Interviewer: The starting design is a nanobody against a WXG100 family type VII secretion target.

The target sequence is: MTNANVTAGANHLKHALRDLMEKWEATKATWNDQVRRDFEERQLVPLESAVNAALNGMQELAEVLGRVRFECSDRNDSSW

The nanobody starts as: QVQLVESGGGLVQAGGSLRLSCAASGSLDSSYAMGWYRQAPGKQRELVAAIDGDGDTYYGDFVKGRFTISRGNAKNTVYLQMNSLSVEDTAVYYCAAARGWFELGRAEYWGQGTQVTVSS

This is the structural model for those sequences.
């Protein structure tokens, strides 16, 4: 997975989250009972948290892949 | 500990403008979403505008291009420029900050609110 692929994936995820937020705010204009509030707290809040964690993990993965490639190319790994 | 302090509210004539400011004391992570809610007497509190850590913005449908949210260079301050005000904009305006969009309605940090009153 290249940095360009990771960046494209992250942008798609960010755009989907923003689109969801915009649609959710429109929904709240006509749906404002406890079920709506509960759905937001139990489903949408954790979803956004998971999206942000995934974005952070994508950045860390790119860093790890860079290190692994460098370490493997620096060694004659006859003992692997 | 983070405290949000609003300023800029007051009395203004219909058609006038106000600029609200909200400054966070303490160490607020720049990735936090910040926004403005308003509540008029007898009405539900509603999201006016929000800005996330990446600078993306949202505006309530009733804003209709009249308001602009922005974030200061220090990242711990947000502004709400309100133009073309009408009597329907009269409310207490609250600043909020939360880790994400969907937490703003139950934000971790809230200001005490600032009164905006629009006279006809």
């Amino acid at each position: 997975m290249t940095n360009a692929n990771v960046t494209a994936g992250a942008n798609h995820l960010k755009h989907a989250l923003r689109d969801l937020m915009e649609k959710w705010e429109a929904t709240k204009a006509t749906w404002n009972d406890q079920v709506r509030r509960d759905f937001e707290e139990r489903q949408l809040v954790p979803l956004e948290s998971a999206v942000n964690a995934a974005l952070n993990g994508m950045q860390e993965l790119a860093e790890v892949l860079g290190r692994v490639r460098f370490e493997c190319s620096d060694r004659n790994d006859s003992s692997w | 500990q983070v405290q949000l302090v609003e300023s800029g509210g007051g009395l203004v004539q219909a058609g006038g403008s106000l600029r609200l400011s909200c400054a966070a004391s303490g160490s607020l992570d720049s990735s936090y979403a910040m926004g403005w809610y308003r509540q008029a007497p007898g009405k539900q509190r509603e999201l006016v505008a929000a800005i996330d850590g990446d600078g993306d913005t949202y505006y309530g449908d009733f804003v209709k291009g009249r308001f602009t949210i922005s974030r200061g260079n220090a990242k711990n301050t947000v502004y709400l420029q309100m133009n073309s005000l009408s009597v329907e904009d009269t409310a207490v305006y609250y600043c909020a900050a939360a880790r994400g969009w969907f937490e703003l309605g139950r934000a971790e940090y809230w200001g005490q609110g600032t009164q905006v009153t629009v006279s006809s």

How does it sit?

Designer: Every structure and binding outcome here comes from computation, not measurement. Numbering is sequential along each chain, with no antibody scheme.

The site is mostly helical. In the binder's CDR3 loop, Phe102 rests against target Leu20, Met21, Trp24, Leu44, Val45 and Glu48, and Trp101 against Met21 and Glu48. Both make backbone hydrogen bonds to Glu48. In CDR2, Asp54 forms a salt bridge with target Lys14, while Asp56 and Tyr58 lie along the same helix. Framework Gln44 hydrogen-bonds to target Asn32, and Leu47 touches target Glu25.

Interviewer: What happens with binder Tyr58 to Leu and Trp101 to Phe?

Designer: Tyr58 covers target Met21, Glu22 and Glu25, sharing Met21 with Trp101. The mutant is predicted to bind worse than the parent sequence, meaning the best design so far. It has no reliable pose, so lost surface from the smaller side chains is only a guess.

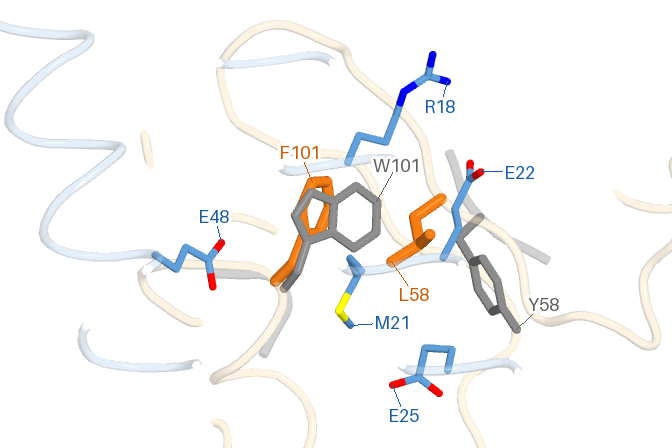
Tyr58 to Leu and Trp101 to Phe near target Met21, Glu22 and Glu48, with old side chains gray, new ones orange and target residues blue. Dashes in these pictures mark polar contacts in a single prediction; the description keeps to bonds found in a majority of the models.

Interviewer: And Trp101 to Asp with Arg106 to His?

Designer: Trp101 meets target Met21 and Glu48, and CDR3's Arg106 touches target Glu41. Predicted affinity falls sharply. The placement is uncertain, but adding an acid and removing a positive charge probably suits those glutamates poorly.

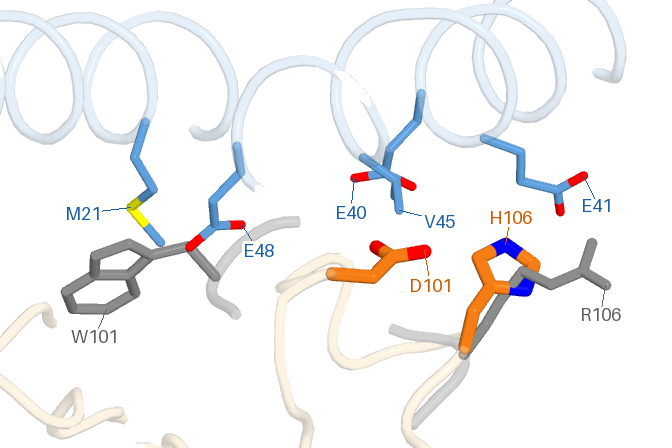
Trp101 to Asp and Arg106 to His, overlaid on the parent pose near target Met21, Glu41 and Glu48.

Interviewer: What about Tyr58 to Leu with Glu103 to Asn?

Designer: Tyr58 spans target Met21, Glu22 and Glu25, while Glu103 in CDR3 touches target Val45. The pair is predicted to boost binding, and this becomes the parent sequence. Leu58 trades target Glu25 for Arg18, which binder Asp56 stops packing against, and Asn103 keeps Val45. Leucine may fit the helix better, or shedding a negative charge near target glutamates may help.

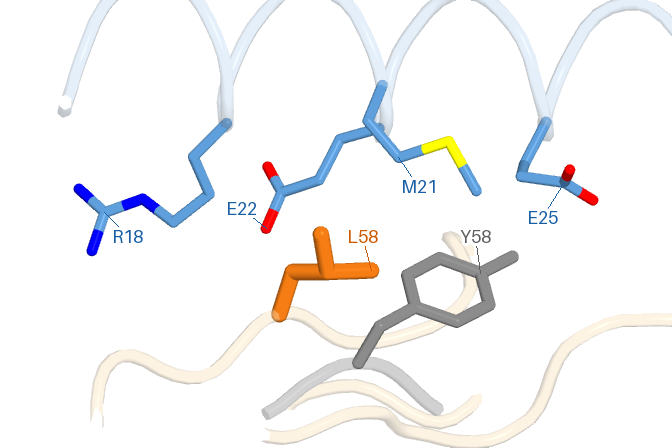
Tyr58 to Leu beside target Arg18, Met21, Glu22 and Glu25.

Interviewer: How about Trp101 to Phe and Asn103 to Gly?

Designer: Trp101 now reaches target Leu17 as well as Met21 and Glu48, and Asn103 touches target Val45. The mutant is far inferior by the score, with no dependable pose. A smaller ring and a looser loop could both contribute.

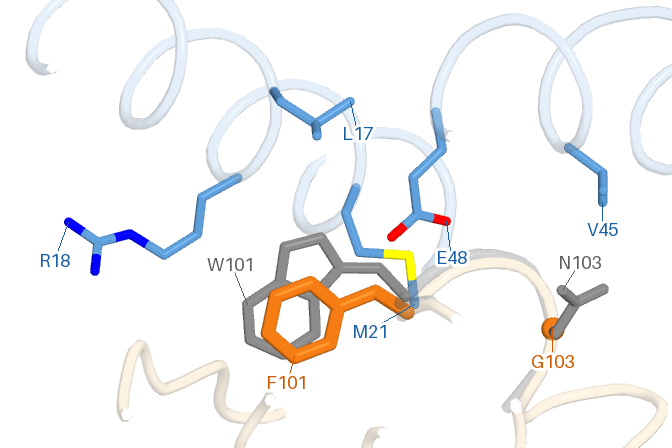
Trp101 to Phe and Asn103 to Gly near target Leu17, Met21 and Val45.

Interviewer: Leu58 to Gln with Phe102 to Ile?

Designer: Leu58 lies on target Arg18, Met21 and Glu22, and Phe102 fills the hydrophobic patch around target Trp24. The calculation strongly disfavors this mutant and cannot place it confidently. Branched isoleucine may be a poor substitute for a flat ring.

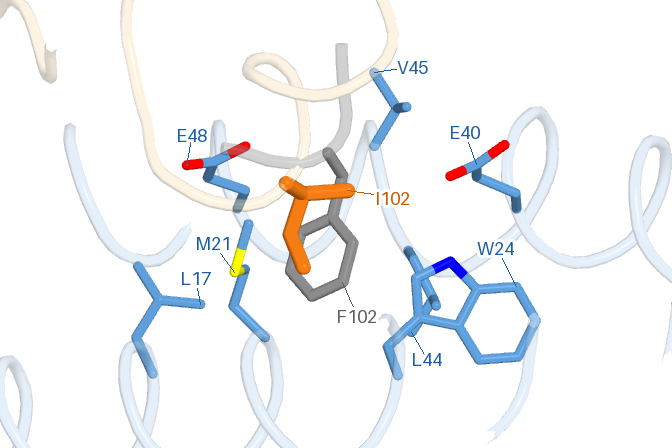
Phe102 to Ile among target Met21, Trp24, Leu44 and Val45.

Interviewer: And Leu58 to Glu with Phe102 to Tyr?

Designer: Both original residues touch target Met21. Predicted affinity drops steeply, and no clear pose emerges. Plausibly the acid is repelled by target Glu22, while the hydroxyl is costly to bury.

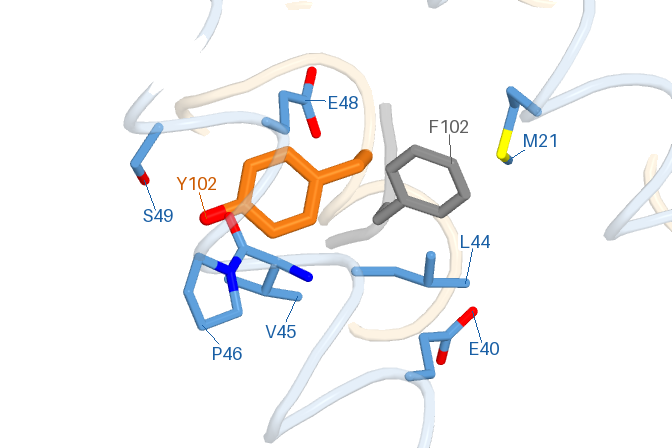
Phe102 to Tyr, overlaid on the parent pose near target Met21, Leu44 and Val45.

Interviewer: What do Gly100 to Lys and Phe102 to Met do?

Designer: Gly100 in CDR3 only grazes target Glu48, beside the patch Phe102 occupies. The mutations are predicted to diminish binding greatly. Without a trustworthy pose, I can only suggest that the loop misses glycine's flexibility or phenylalanine's shape.

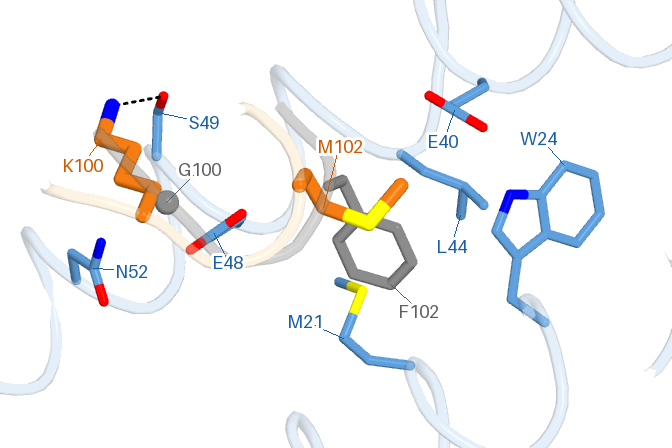
Gly100 to Lys and Phe102 to Met near target Met21, Trp24 and Glu48.

Interviewer: Leu58 to Phe with Arg106 to Ser?

Designer: Leu58 contacts target Arg18, Met21 and Glu22, and Arg106 now forms a salt bridge with target Glu41. This mutant is predicted to bind much worse. Phe58 sits on target Glu22 and Glu25, Ser106 has no lasting contact, and Trp101 loses target Leu17. Lost charge pairing and lost hydrophobic packing may both matter.

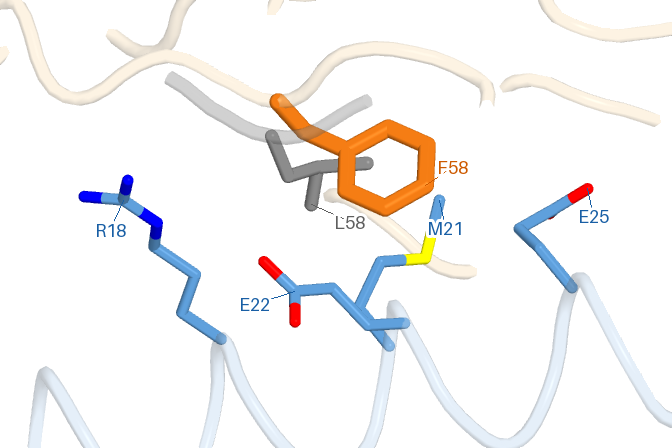
Leu58 to Phe beside target Arg18, Met21, Glu22 and Glu25.

Interviewer: How about Thr57 to Ala and Asn103 to Arg?

Designer: Thr57 in CDR2 brushes target Arg18, and Asn103 rests on target Val45. Predicted affinity rises, so both mutations join the parent sequence. The new residues keep the same partners, and Trp101 stops packing against target Glu48 but retains the hydrogen bond. These contacts don't explain the gain, though arginine might complement the acidic surroundings.

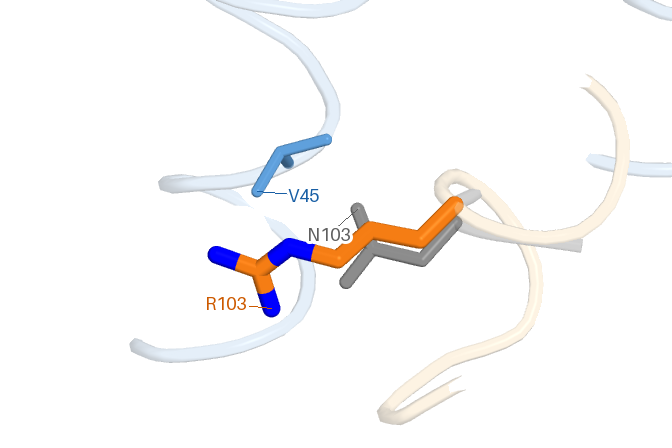
Asn103 to Arg beside target Val45.

Interviewer: And Trp101 to Phe with Arg103 to Ala?

Designer: Here Trp101 stretches across target Lys14, Leu17, Arg18 and Met21, and Arg103 lies on target Val45. The pair is heavily disfavored by the calculation. Phe101 keeps the backbone bond but packs only against Met21, and Ala103 scarcely reaches Val45. Binder Gln44, Leu58 and Tyr59 lose contacts too, suggesting that the smaller side chains loosen the wider interface.

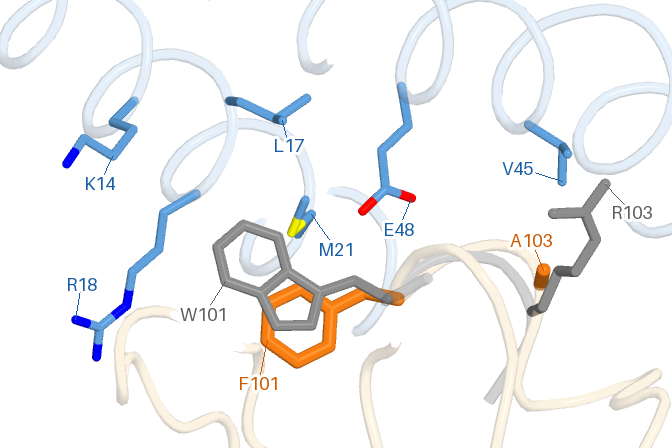
Trp101 to Phe and Arg103 to Ala near target Leu17, Met21 and Val45.

Interviewer: What about Leu58 to Phe and Arg103 to Phe?

Designer: Leu58 covers target Arg18, Met21 and Glu22, and Arg103 meets target Val45. By the score, the mutant is far inferior. The pose shifts: Phe58 loses Met21, and Phe103 moves onto target Leu17, Arg18 and Met21. New hydrogen bonds form, but apparently don't compensate for contacts lost by binder Gln44, Leu47 and Asp56.

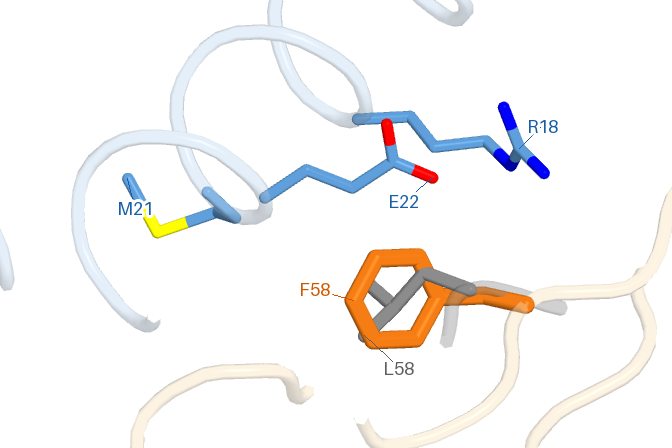
Leu58 to Phe near target Arg18, Met21 and Glu22.

Interviewer: Asp54 to Glu with Asp56 to Glu?

Designer: Asp54 now only skims target Lys14, while Asp56 forms a salt bridge with it. The mutant is superior by the score and becomes the parent sequence. Glu54 has no stable partner, but Glu56 packs against target Lys14 and Arg18 and pairs with Arg18's charge. Its extra methylene probably supplies the reach, although neither mutation is tested alone.

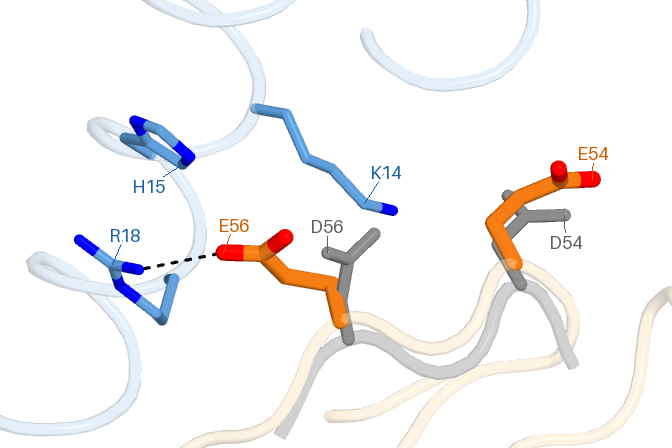
Asp54 to Glu and Asp56 to Glu near target Lys14, His15 and Arg18.

Interviewer: And Leu58 to Glu with Phe102 to Ile?

Designer: Leu58 still lies on target Arg18, Met21 and Glu22, and Phe102's patch now includes target Glu40. Predicted affinity falls a long way, with no settled pose. Charge repulsion and the missing ring are both plausible causes.

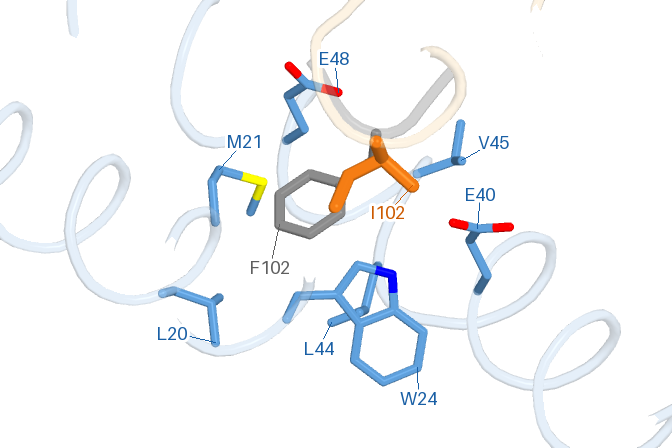
Phe102 to Ile among target Leu20, Met21, Trp24 and Leu44.

Interviewer: What happens with Tyr59 to His and Gly100 to Pro?

Designer: Tyr59 in CDR2 makes a backbone hydrogen bond to target Glu22, and Gly100 lightly touches target Glu48. The mutant is predicted to bind far worse. Pro100 gains packing on target Val45 and Glu48, and Arg103 a salt bridge to target Glu41. However, His59 disengages, binder Asp52 and Glu56 lose contacts with target Lys14, and Gln44 loses its bond to target Lys28. Rigid proline may reseat the binder at CDR2's expense.

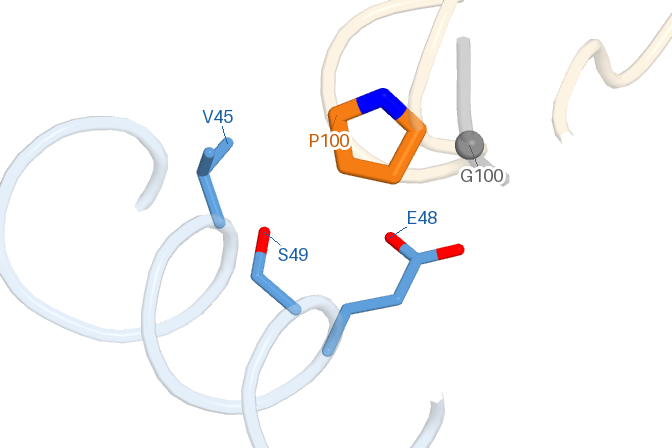
Gly100 to Pro beside target Val45, Glu48 and Ser49.

Interviewer: Glu56 to Asp with Trp101 to Phe?

Designer: Both original residues contact target Lys14 and Arg18. The calculation strongly disfavors the change. Asp56 loses the salt bridge and hardly reaches Lys14, while Phe101's packing shrinks to target Met21. Both replacements seem too short to cover this stretch of helix.

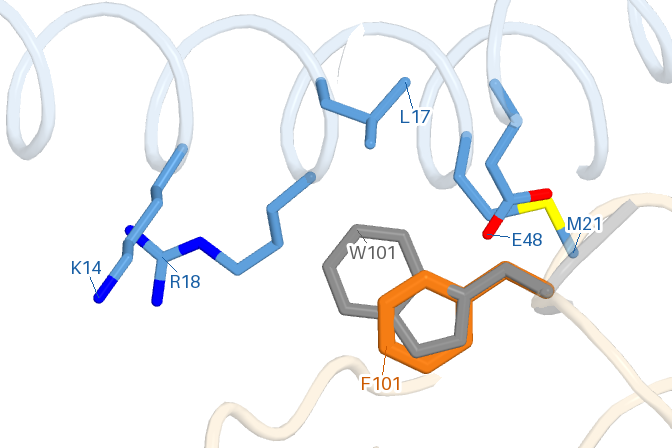
Trp101 to Phe near target Lys14, Leu17, Arg18 and Met21.

Interviewer: How about Asp52 to Tyr and Arg103 to Tyr?

Designer: Asp52 in CDR2 forms a salt bridge with target Lys14, and Arg103 touches target Val45. The pair is predicted to diminish binding severely. The geometry is unresolved, but tyrosine cannot replace that charge pair, which may be part of the cost.

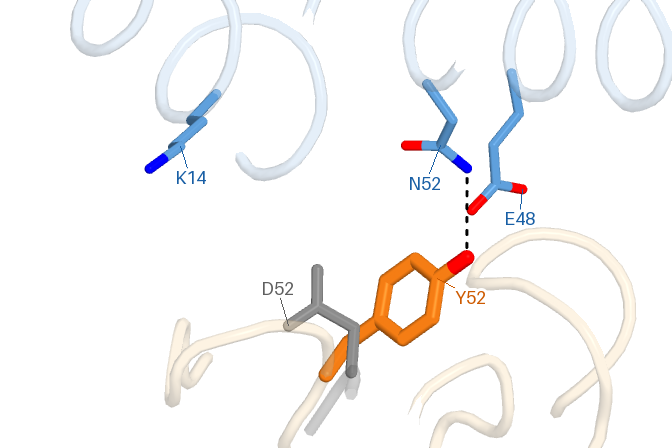
Asp52 to Tyr near target Lys14, Glu48 and Asn52.

Interviewer: And Glu56 to Asp with Leu58 to Tyr?

Designer: Glu56 and Leu58 both lean on target Arg18. With these starting residues restored, predicted affinity falls sharply. Neither holds Arg18, though Tyr58 keeps target Met21 and Glu22, and framework Gln44 and Leu47 lose their contacts. This suggests that engaging Arg18 matters.

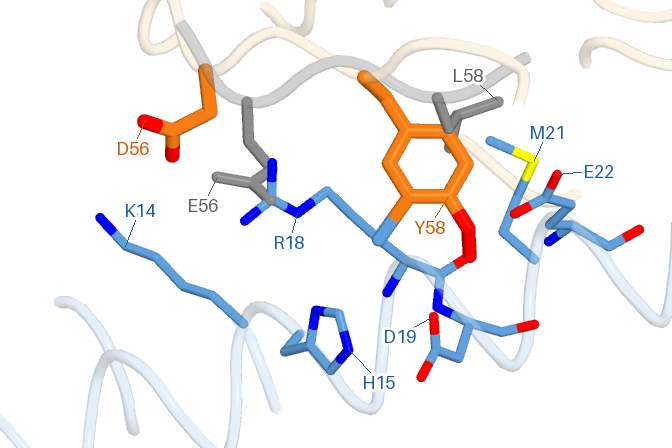
Glu56 to Asp and Leu58 to Tyr near target Lys14, Arg18 and Met21.

Interviewer: Trp101 to Tyr with Phe102 to Tyr?

Designer: The original rings span the target from Lys14 to the Trp24 patch. The mutant is much inferior by the score. Tyr101 packs only against target Met21. Tyr102 hydrogen-bonds to that residue's backbone but loses target Leu20, Glu40 and Val45, and CDR2 loses contacts with target Lys14. The polar bond seems a poor exchange for that packing.

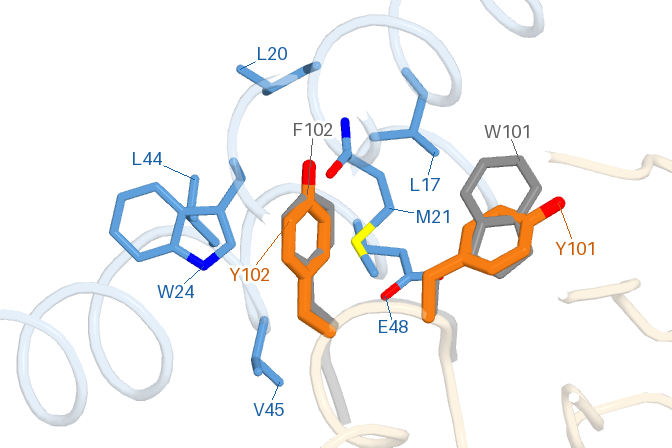
Trp101 to Tyr and Phe102 to Tyr among target Leu17, Leu20, Met21 and Trp24.

Interviewer: What about Glu56 to Arg and Leu58 to Ile?

Designer: Glu56 pairs with target Arg18, and Leu58 covers target Arg18, Met21 and Glu22. This mutant is predicted to bind much worse. Arg56 hydrogen-bonds to target Asn52 instead, and Ile58 loses Glu22. Arg103 gains a salt bridge to target Glu41, but binder Gln44, Asp52 and Tyr59 lose polar contacts. A positive charge probably fits badly beside target Lys14 and Arg18.

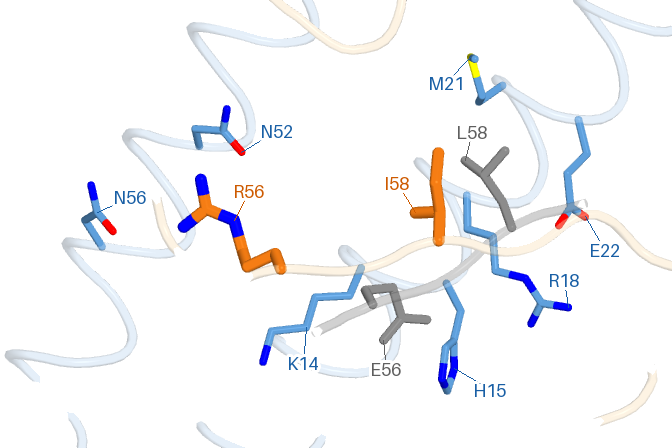
Glu56 to Arg and Leu58 to Ile near target Lys14, Arg18, Glu22 and Asn52.

Interviewer: Which design ranks highest overall?

Designer: The one carrying Asp54 to Glu, Asp56 to Glu, Thr57 to Ala, Tyr58 to Leu and Glu103 to Arg. It is predicted to bind far better than the start, with a confidently modelled interface.

Its sequence is: QVQLVESGGGLVQAGGSLRLSCAASGSLDSSYAMGWYRQAPGKQRELVAAIDGEGEALYGDFVKGRFTISRGNAKNTVYLQMNSLSVEDTAVYYCAAARGWFRLGRAEYWGQGTQVTVSS

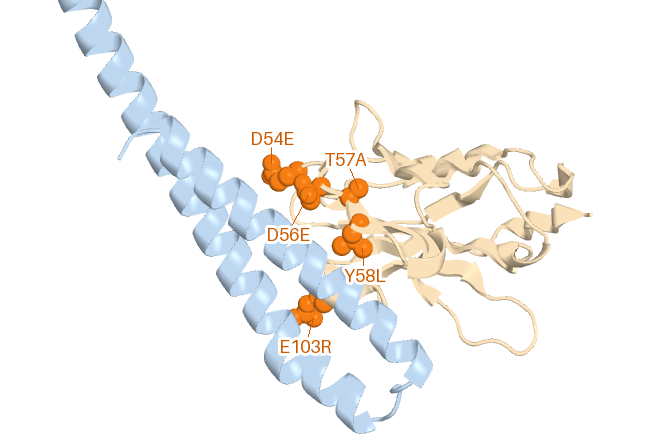
The whole final complex, with the target pale blue, the binder pale orange and side chains that differ from the start as orange spheres.

Interviewer: So what does this target want from a binder?

Designer: The mutations come in pairs, so individual preferences are inferences. The predictions favor an aromatic core: broad Trp101 across target Lys14, Leu17, Arg18 and Met21, and nonpolar Phe102 in the patch around target Trp24, both with backbone bonds to target Glu48.

Around that core they favor complementary charges, with Asp52 facing target Lys14, the longer Glu56 reaching target Arg18, and Arg106 pairing with target Glu41. Leucine suits binder position 58, and arginine suits 103, over target Val45. Binder Gln44, Leu47 and Tyr59 support the edge.

They disfavor mutants that shrink Trp101, replace Phe102 or Gly100, remove or reverse those paired charges, or put aromatic or polar residues in place of Leu58.